# Minibinder substitutions against an HTH gntR-type protein

The target is an HTH gntR-type domain-containing protein from Ktedonobacteria.

Target sequence: MEAPLLMLNQASPVPPYEQIRLQIQSLIASGRLVAGDFLPSVRQLGRDLGVAPNTVVRAYSELEQGHWITTVPRRGVMVAAHPPVMMPEERARNLGVAVHELLVKAHQMGASLEEIYQEVERQAGMLQFHARQ

Starting binder sequence: MSEEEEKEAYRDLADELLDQFARAAEAVGDGAGGPFTEESRELLRRAVVNEDPEALRGFLDAMQDAPEEVRELILRVLRIQNPDIDYADAFPAR

Backbone model:
Amino acid sequence: MEAPLLMLNQASPVPPYEQIRLQIQSLIASGRLVAGDFLPSVRQLGRDLGVAPNTVVRAYSELEQGHWITTVPRRGVMVAAHPPVMMPEERARNLGVAVHELLVKAHQMGASLEEIYQEVERQAGMLQFHARQ
Amino acid sequence: MSEEEEKEAYRDLADELLDQFARAAEAVGDGAGGPFTEESRELLRRAVVNEDPEALRGFLDAMQDAPEEVRELILRVLRIQNPDIDYADAFPAR
């Protein structure tokens, strides 16, 4: 089964529109979506994710204002020709912050490092987050 | 989502867009309630819920005299909501 374009986490405190925006930005920054690639329509993405269309419109509007996507008349919404670039150092720093926050919370729960690794592996498998060579 | 639930969600979207447009008009000093009459609001609701091109044209015509900033916002959002429509002549020169 191919991995879905986006995956919403209903348990996250991050609002759905922001999850959509951040995930699309990450896909573009990592090169998994490239300039000229088309995104699903508002109607289609709302159906696919089970969210209200205003959630998708807000996410797409923020992406358009940030120059990540543009509209092409009669064709749809697509990745901008020259989207913003996330430098490798910034990506590594952001990942480090996220992992640190995870580890602090897990430590407060009394979780061991082994338990953390096992849960990461389980979640990565569910998200098909396996690296390819 | 059922067909009725989807239509209600798109009506809610239209209402949120109308509120956004009206607030933008207030922010630039255009009096509240100018072109955003009950008639023009219903035109956008029909355009969004039913993808009705005549209702959309009617809404754009009603917005012709809105401040430039409001008209630009309208086009930006509508292009995202329904890019199948060509908005090149949405607000013709007078």

All structures and binding effects here are computational predictions, not experimental measurements.

## 1. R79G

Mutant R79G has a predicted affinity similar to that of the parent sequence, which is kept. Arg79, in binder helix 4, rests against target Thr71, whereas glycine hardly reaches it. Losing the side chain costs little, suggesting that this contact is dispensable.

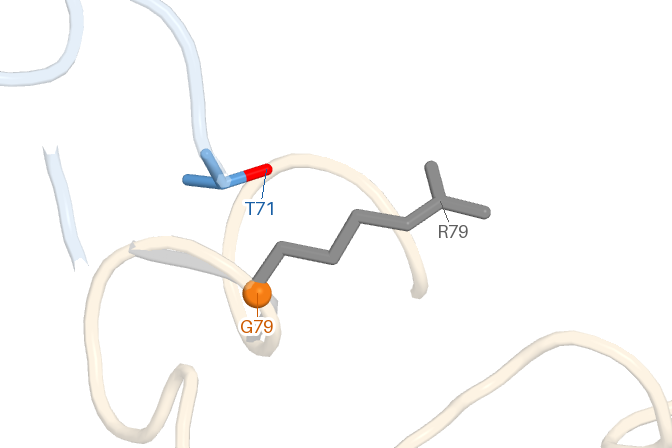
R79G beside target Thr71, with the old side chain gray, the new one orange and target residues blue. Throughout, dashed lines are the polar contacts of just the one model drawn; the text counts only contacts that most of the models share.

## 2. R79H

With R79H, predicted binding goes down. Histidine lies against target Thr71 just as arginine does, so the contacts do not explain why it fares worse when glycine is tolerated. Arg79 stays.

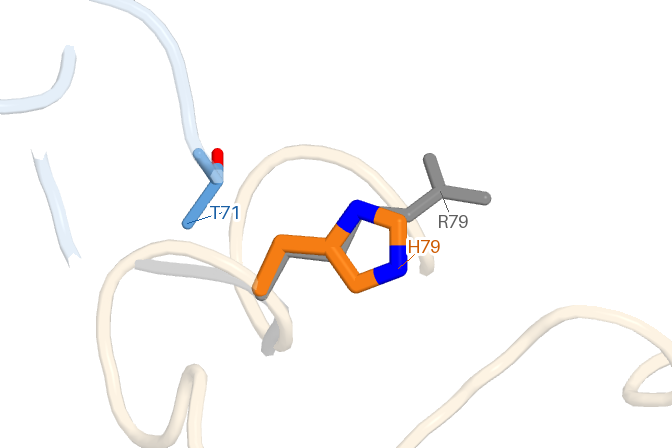
R79H beside target Thr71.

## 3. E16L

On this prediction, E16L makes binding weaker. Glu16, in binder helix 1, hydrogen-bonds to target Asn54. Leucine touches the same residue, but its hydrocarbon side chain cannot make that bond, which probably accounts for the decline.

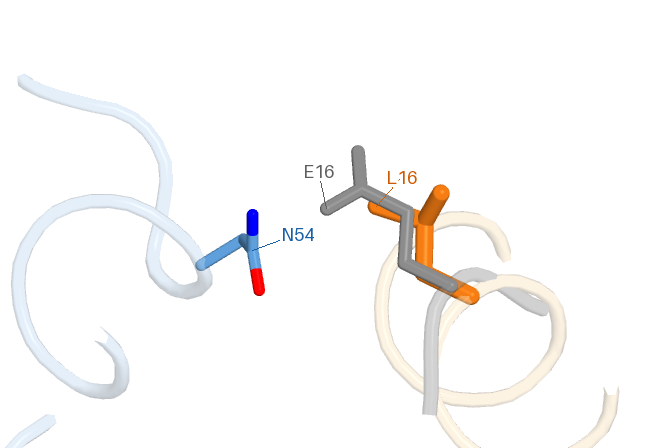
E16L beside target Asn54.

## 4. I80F

The calculations indicate that I80F strongly disfavors complex formation. Ile80, in binder helix 4, sits against target Tyr60, Ser61 and Glu64. Phenylalanine keeps these neighbors and also reaches Thr71, while binder Val48 and Glu51 gain contacts with target Arg43. More contact does not help here, perhaps because the rigid ring fits the site poorly.

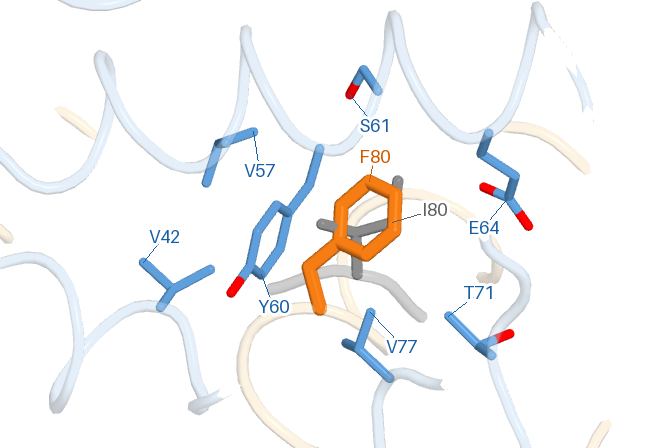
I80F among target Val42, Val57, Tyr60, Ser61, Glu64, Thr71 and Val77.

## 5. I80V

Mutant I80V has a much lower predicted affinity than the parent sequence. Valine, one carbon shorter, holds on to target Tyr60 but loses Ser61 and Glu64. Gains elsewhere, including a salt bridge from binder Arg79 to target Glu64, do not compensate. With larger and smaller replacements both faring badly, the site appears to select for isoleucine's size and shape.

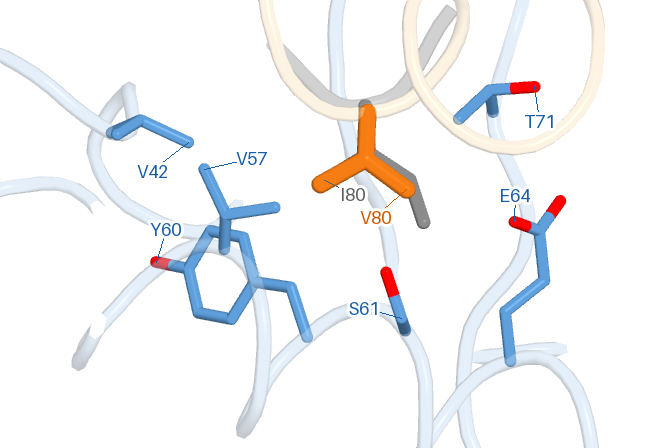
I80V among target Val42, Val57, Tyr60, Ser61, Glu64 and Thr71.

## 6. Y10I/D84S

With Y10I/D84S, predicted binding falls. Tyr10, in binder helix 1, spans target Arg43 and Pro53. Isoleucine keeps only Arg43, and binder Glu6 loses its salt bridge to that arginine. Binder loop residue 84 only grazes target Arg74 as either aspartate or serine. Y10I is the likelier cause, though the pair is not separated.

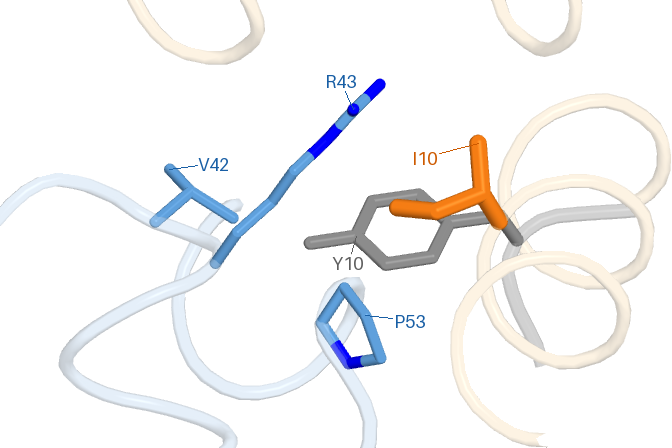
Y10I near target Val42, Arg43 and Pro53.

## 7. V49A

On this prediction, V49A makes binding stronger. Val49, in binder helix 2, only brushes target Arg43, and alanine makes no lasting contact with the target. The contacts do not explain the gain, although alanine's greater helix propensity may contribute. V49A joins the parent sequence.

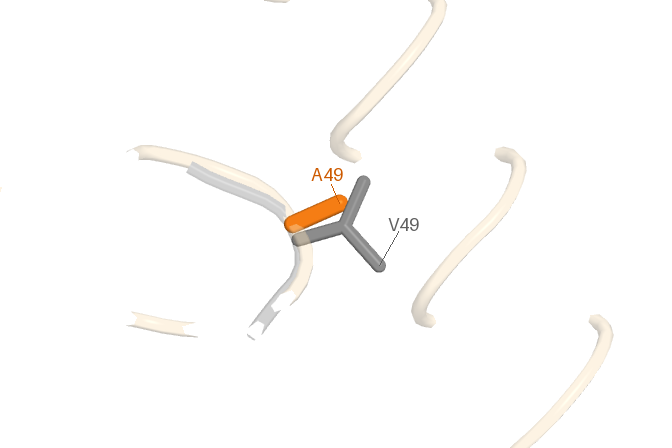
V49A, with no target residue close enough to be drawn.

## 8. A9F/L13H

The calculations indicate that A9F/L13H strongly disfavors complex formation. In the parent sequence, Ala9 of helix 1 meets target Pro53, and Leu13, a turn later, covers Pro53, Asn54 and Val57. The mutant cannot be placed reliably on the target. Crowding by phenylalanine or histidine's polarity on a largely nonpolar patch could be responsible.

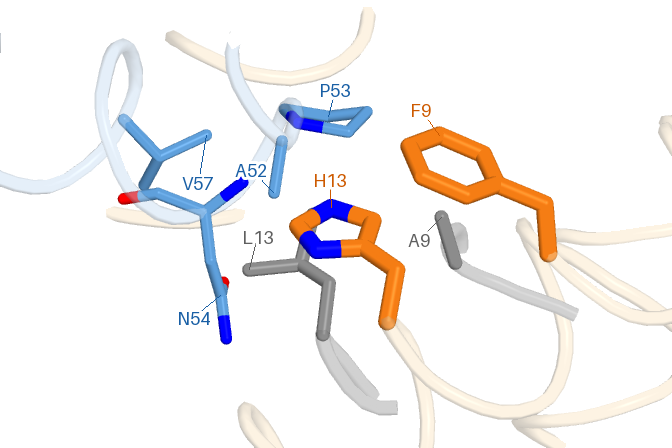
A9F/L13H near target Ala52, Pro53, Asn54 and Val57.

## 9. Y10P

Mutant Y10P has a far lower predicted affinity than the parent sequence, and its position on the target is uncertain. Proline removes the ring that lies against target Arg43 and Pro53. It also lacks a backbone amide hydrogen, so it may distort binder helix 1.

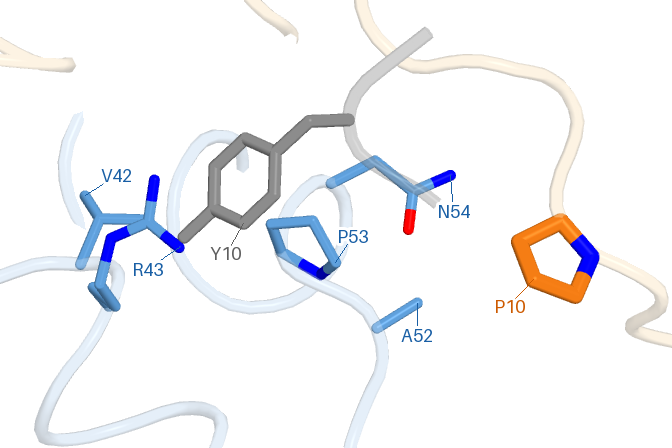
Y10P overlaid on the parent's pose, near target Val42, Arg43, Ala52, Pro53 and Asn54.

## 10. L13I

With L13I, predicted binding drops sharply, and no dependable binding arrangement emerges. Isoleucine matches leucine in size and hydrophobicity but branches closer to the backbone. The surface formed by target Pro53, Asn54 and Val57 therefore seems to need leucine's particular shape.

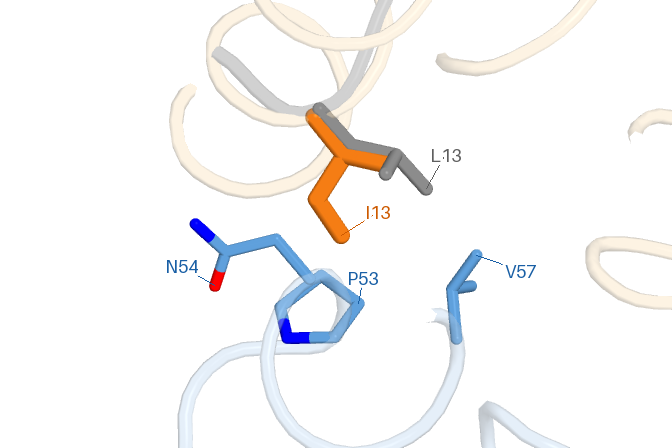
L13I overlaid on the parent's pose, near target Pro53, Asn54 and Val57.

## 11. L17W

On this prediction, L17W makes binding much weaker. Leu17, in binder helix 1, has no persistent target contact. Tryptophan reaches target Val57, but binder Leu13 loses that residue, and binder Arg76 loses both its packing and its salt bridge with target Glu64. The bulky ring probably displaces more useful interactions.

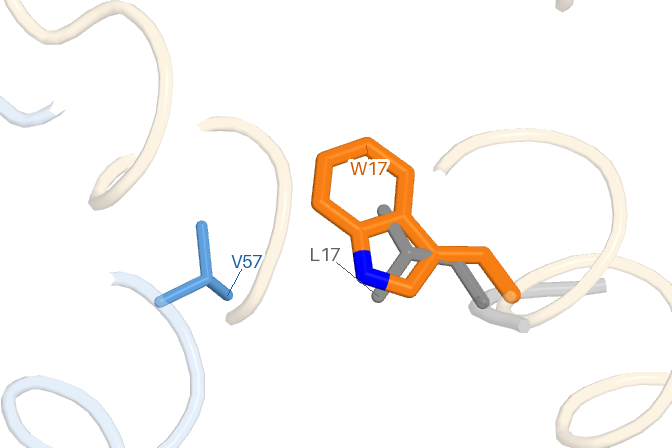
L17W beside target Val57.

## 12. Y10F/D86T

The calculations indicate that Y10F/D86T strongly disfavors complex formation, leaving the binder's placement unresolved. Y10F removes the hydroxyl from the ring that contacts target Arg43 and Pro53. D86T removes the charge from a binder loop residue that, in the parent sequence, touches and forms a salt bridge with target Arg74. Either loss could matter.

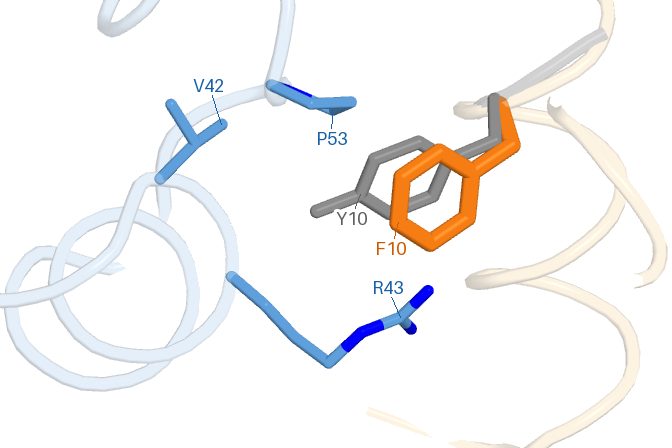
Y10F overlaid on the parent's pose, near target Val42, Arg43 and Pro53.

## 13. L13I/D84E

Mutant L13I/D84E has a much lower predicted affinity than the parent sequence, with no trustworthy pose. L13I alone has the same effect, presumably by spoiling the fit at target Pro53, Asn54 and Val57. Lengthening binder Asp84, at the fringe of target Arg74, brings no rescue.

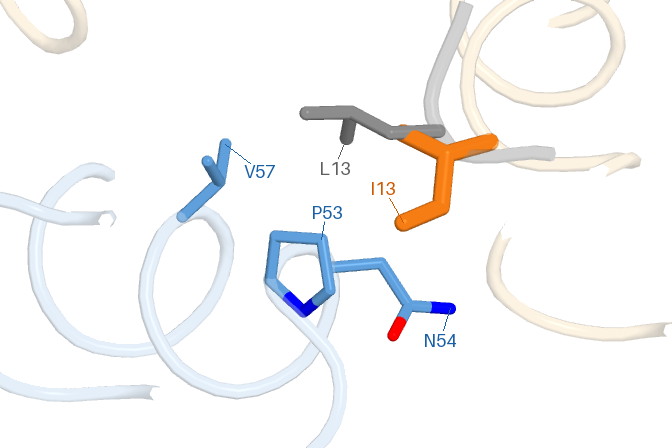
L13I overlaid on the parent's pose, with target Pro53, Asn54 and Val57.

## 14. V48I/Q81I

With V48I/Q81I, predicted binding goes up. Residue 48, in binder helix 2, only skims target Arg43 before and after. In helix 4, Gln81 scarcely meets target Val42, whereas Ile81 settles against target Val57, although binder Ile80 loses contact with target Glu64. The new hydrophobic pairing is a plausible source of the gain, but neither substitution is tested alone. Both join the parent sequence.

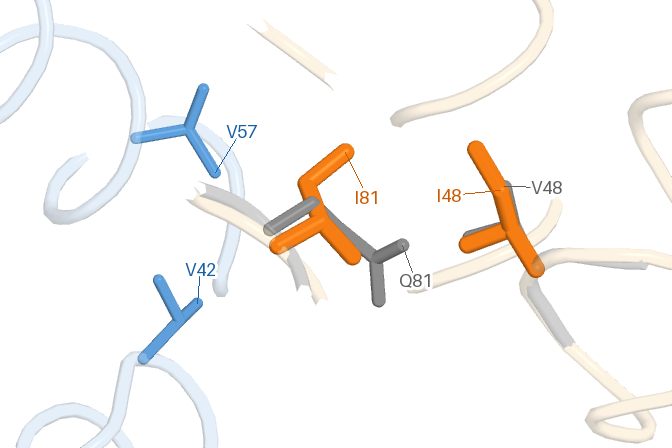
V48I/Q81I with target Val42 and Val57.

## 15. A9I/Y10D

On this prediction, A9I/Y10D makes binding far weaker. Binder residue 9 still touches target Pro53. Asp10 trades tyrosine's packing on Arg43 and Pro53 for a salt bridge to Arg43, while binder Glu6 and Glu51 lose their bridges to it. Binder Leu13 also leaves target Val57. These losses may outweigh the new charge pair.

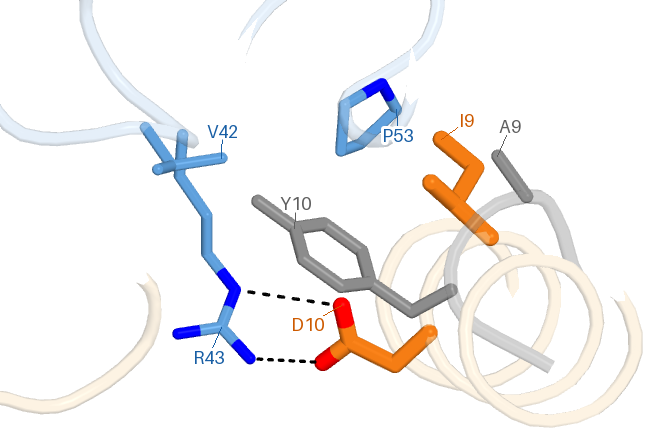
A9I/Y10D near target Val42, Arg43 and Pro53.

## 16. Y10D/Q20E

The calculations indicate that Y10D/Q20E strongly disfavors complex formation. Residue 20, in binder helix 1, has no regular target contact in either form. Asp10 again pairs with target Arg43 as binder Glu6 and Glu51 let go, and binder Leu13 shifts from target Val57 to Pro53. Suspicion falls on the shared substitution, Y10D.

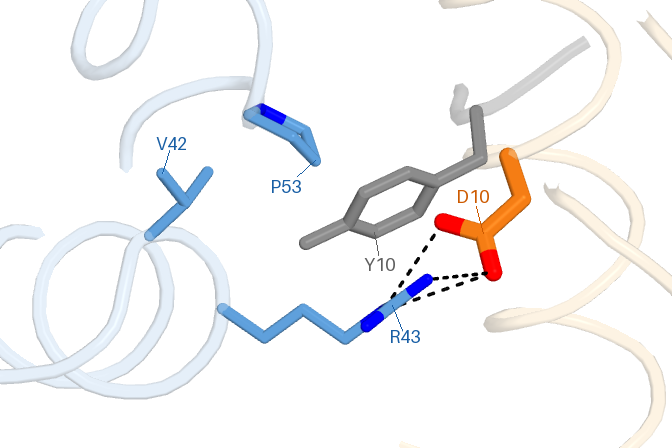
Y10D, from Y10D/Q20E, near target Val42, Arg43 and Pro53.

## 17. Y10D

Mutant Y10D has a far lower predicted affinity than the parent sequence, so this substitution alone is enough for a large loss. Aspartate forms its salt bridge to target Arg43, but tyrosine's packing on Arg43 and Pro53 disappears, as does the bridge from binder Glu6 to Arg43. The new acid seems to compete for an arginine that already has partners.

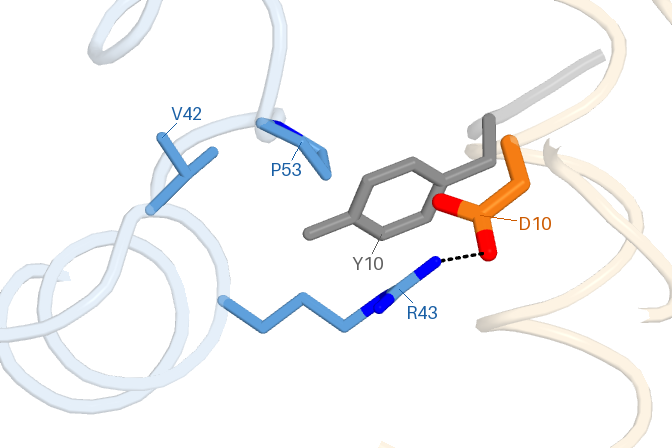
Y10D alone, near target Val42, Arg43 and Pro53.

## The final design

The best design carries V48I/V49A/Q81I. It is predicted to bind far better than the starting binder, and its interface is modelled with confidence.

Final binder sequence: MSEEEEKEAYRDLADELLDQFARAAEAVGDGAGGPFTEESRELLRRAIANEDPEALRGFLDAMQDAPEEVRELILRVLRIINPDIDYADAFPAR

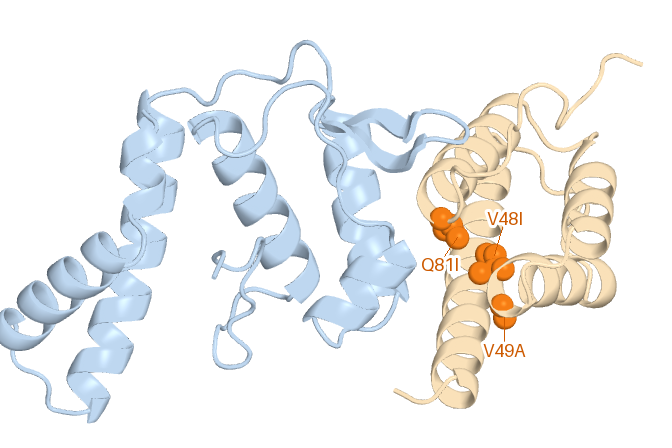
The final complex, with the target pale blue, the binder pale orange and side chains that differ from the start as orange spheres.

## What the target wants from a binder

The predictions favor closely fitted side chains on binder helices 1 and 4: Tyr10 across target Arg43 and Pro53, Leu13 on Asn54 and Val57, and Ile80 against Tyr60 and Ser61. Small Ala9 beside target Pro53 is worth keeping, though it is never varied alone. Hydrophobic Ile81 on target Val57 is favored in combination with Ile48, and alanine is preferred to valine at binder position 49.

Polar contacts complete the modelled interface. Binder Glu16 hydrogen-bonds to target Asn54 and is preferred to leucine. Salt bridges join binder Glu6 to target Arg43 and Arg47, binder Glu51 to Arg43, and binder Arg76 to target Glu64. Binder Pro83 makes a backbone hydrogen bond with target Arg74 and rests on Gly76. These last four binder positions are never substituted, so their preferences are untested.

The predictions argue against aspartate or proline at binder position 10, isoleucine at 13, tryptophan at 17, histidine at 79 (where glycine is tolerated), and phenylalanine or valine at 80. Even conservative swaps can be costly, and a new contact is a poor bargain when it displaces established ones.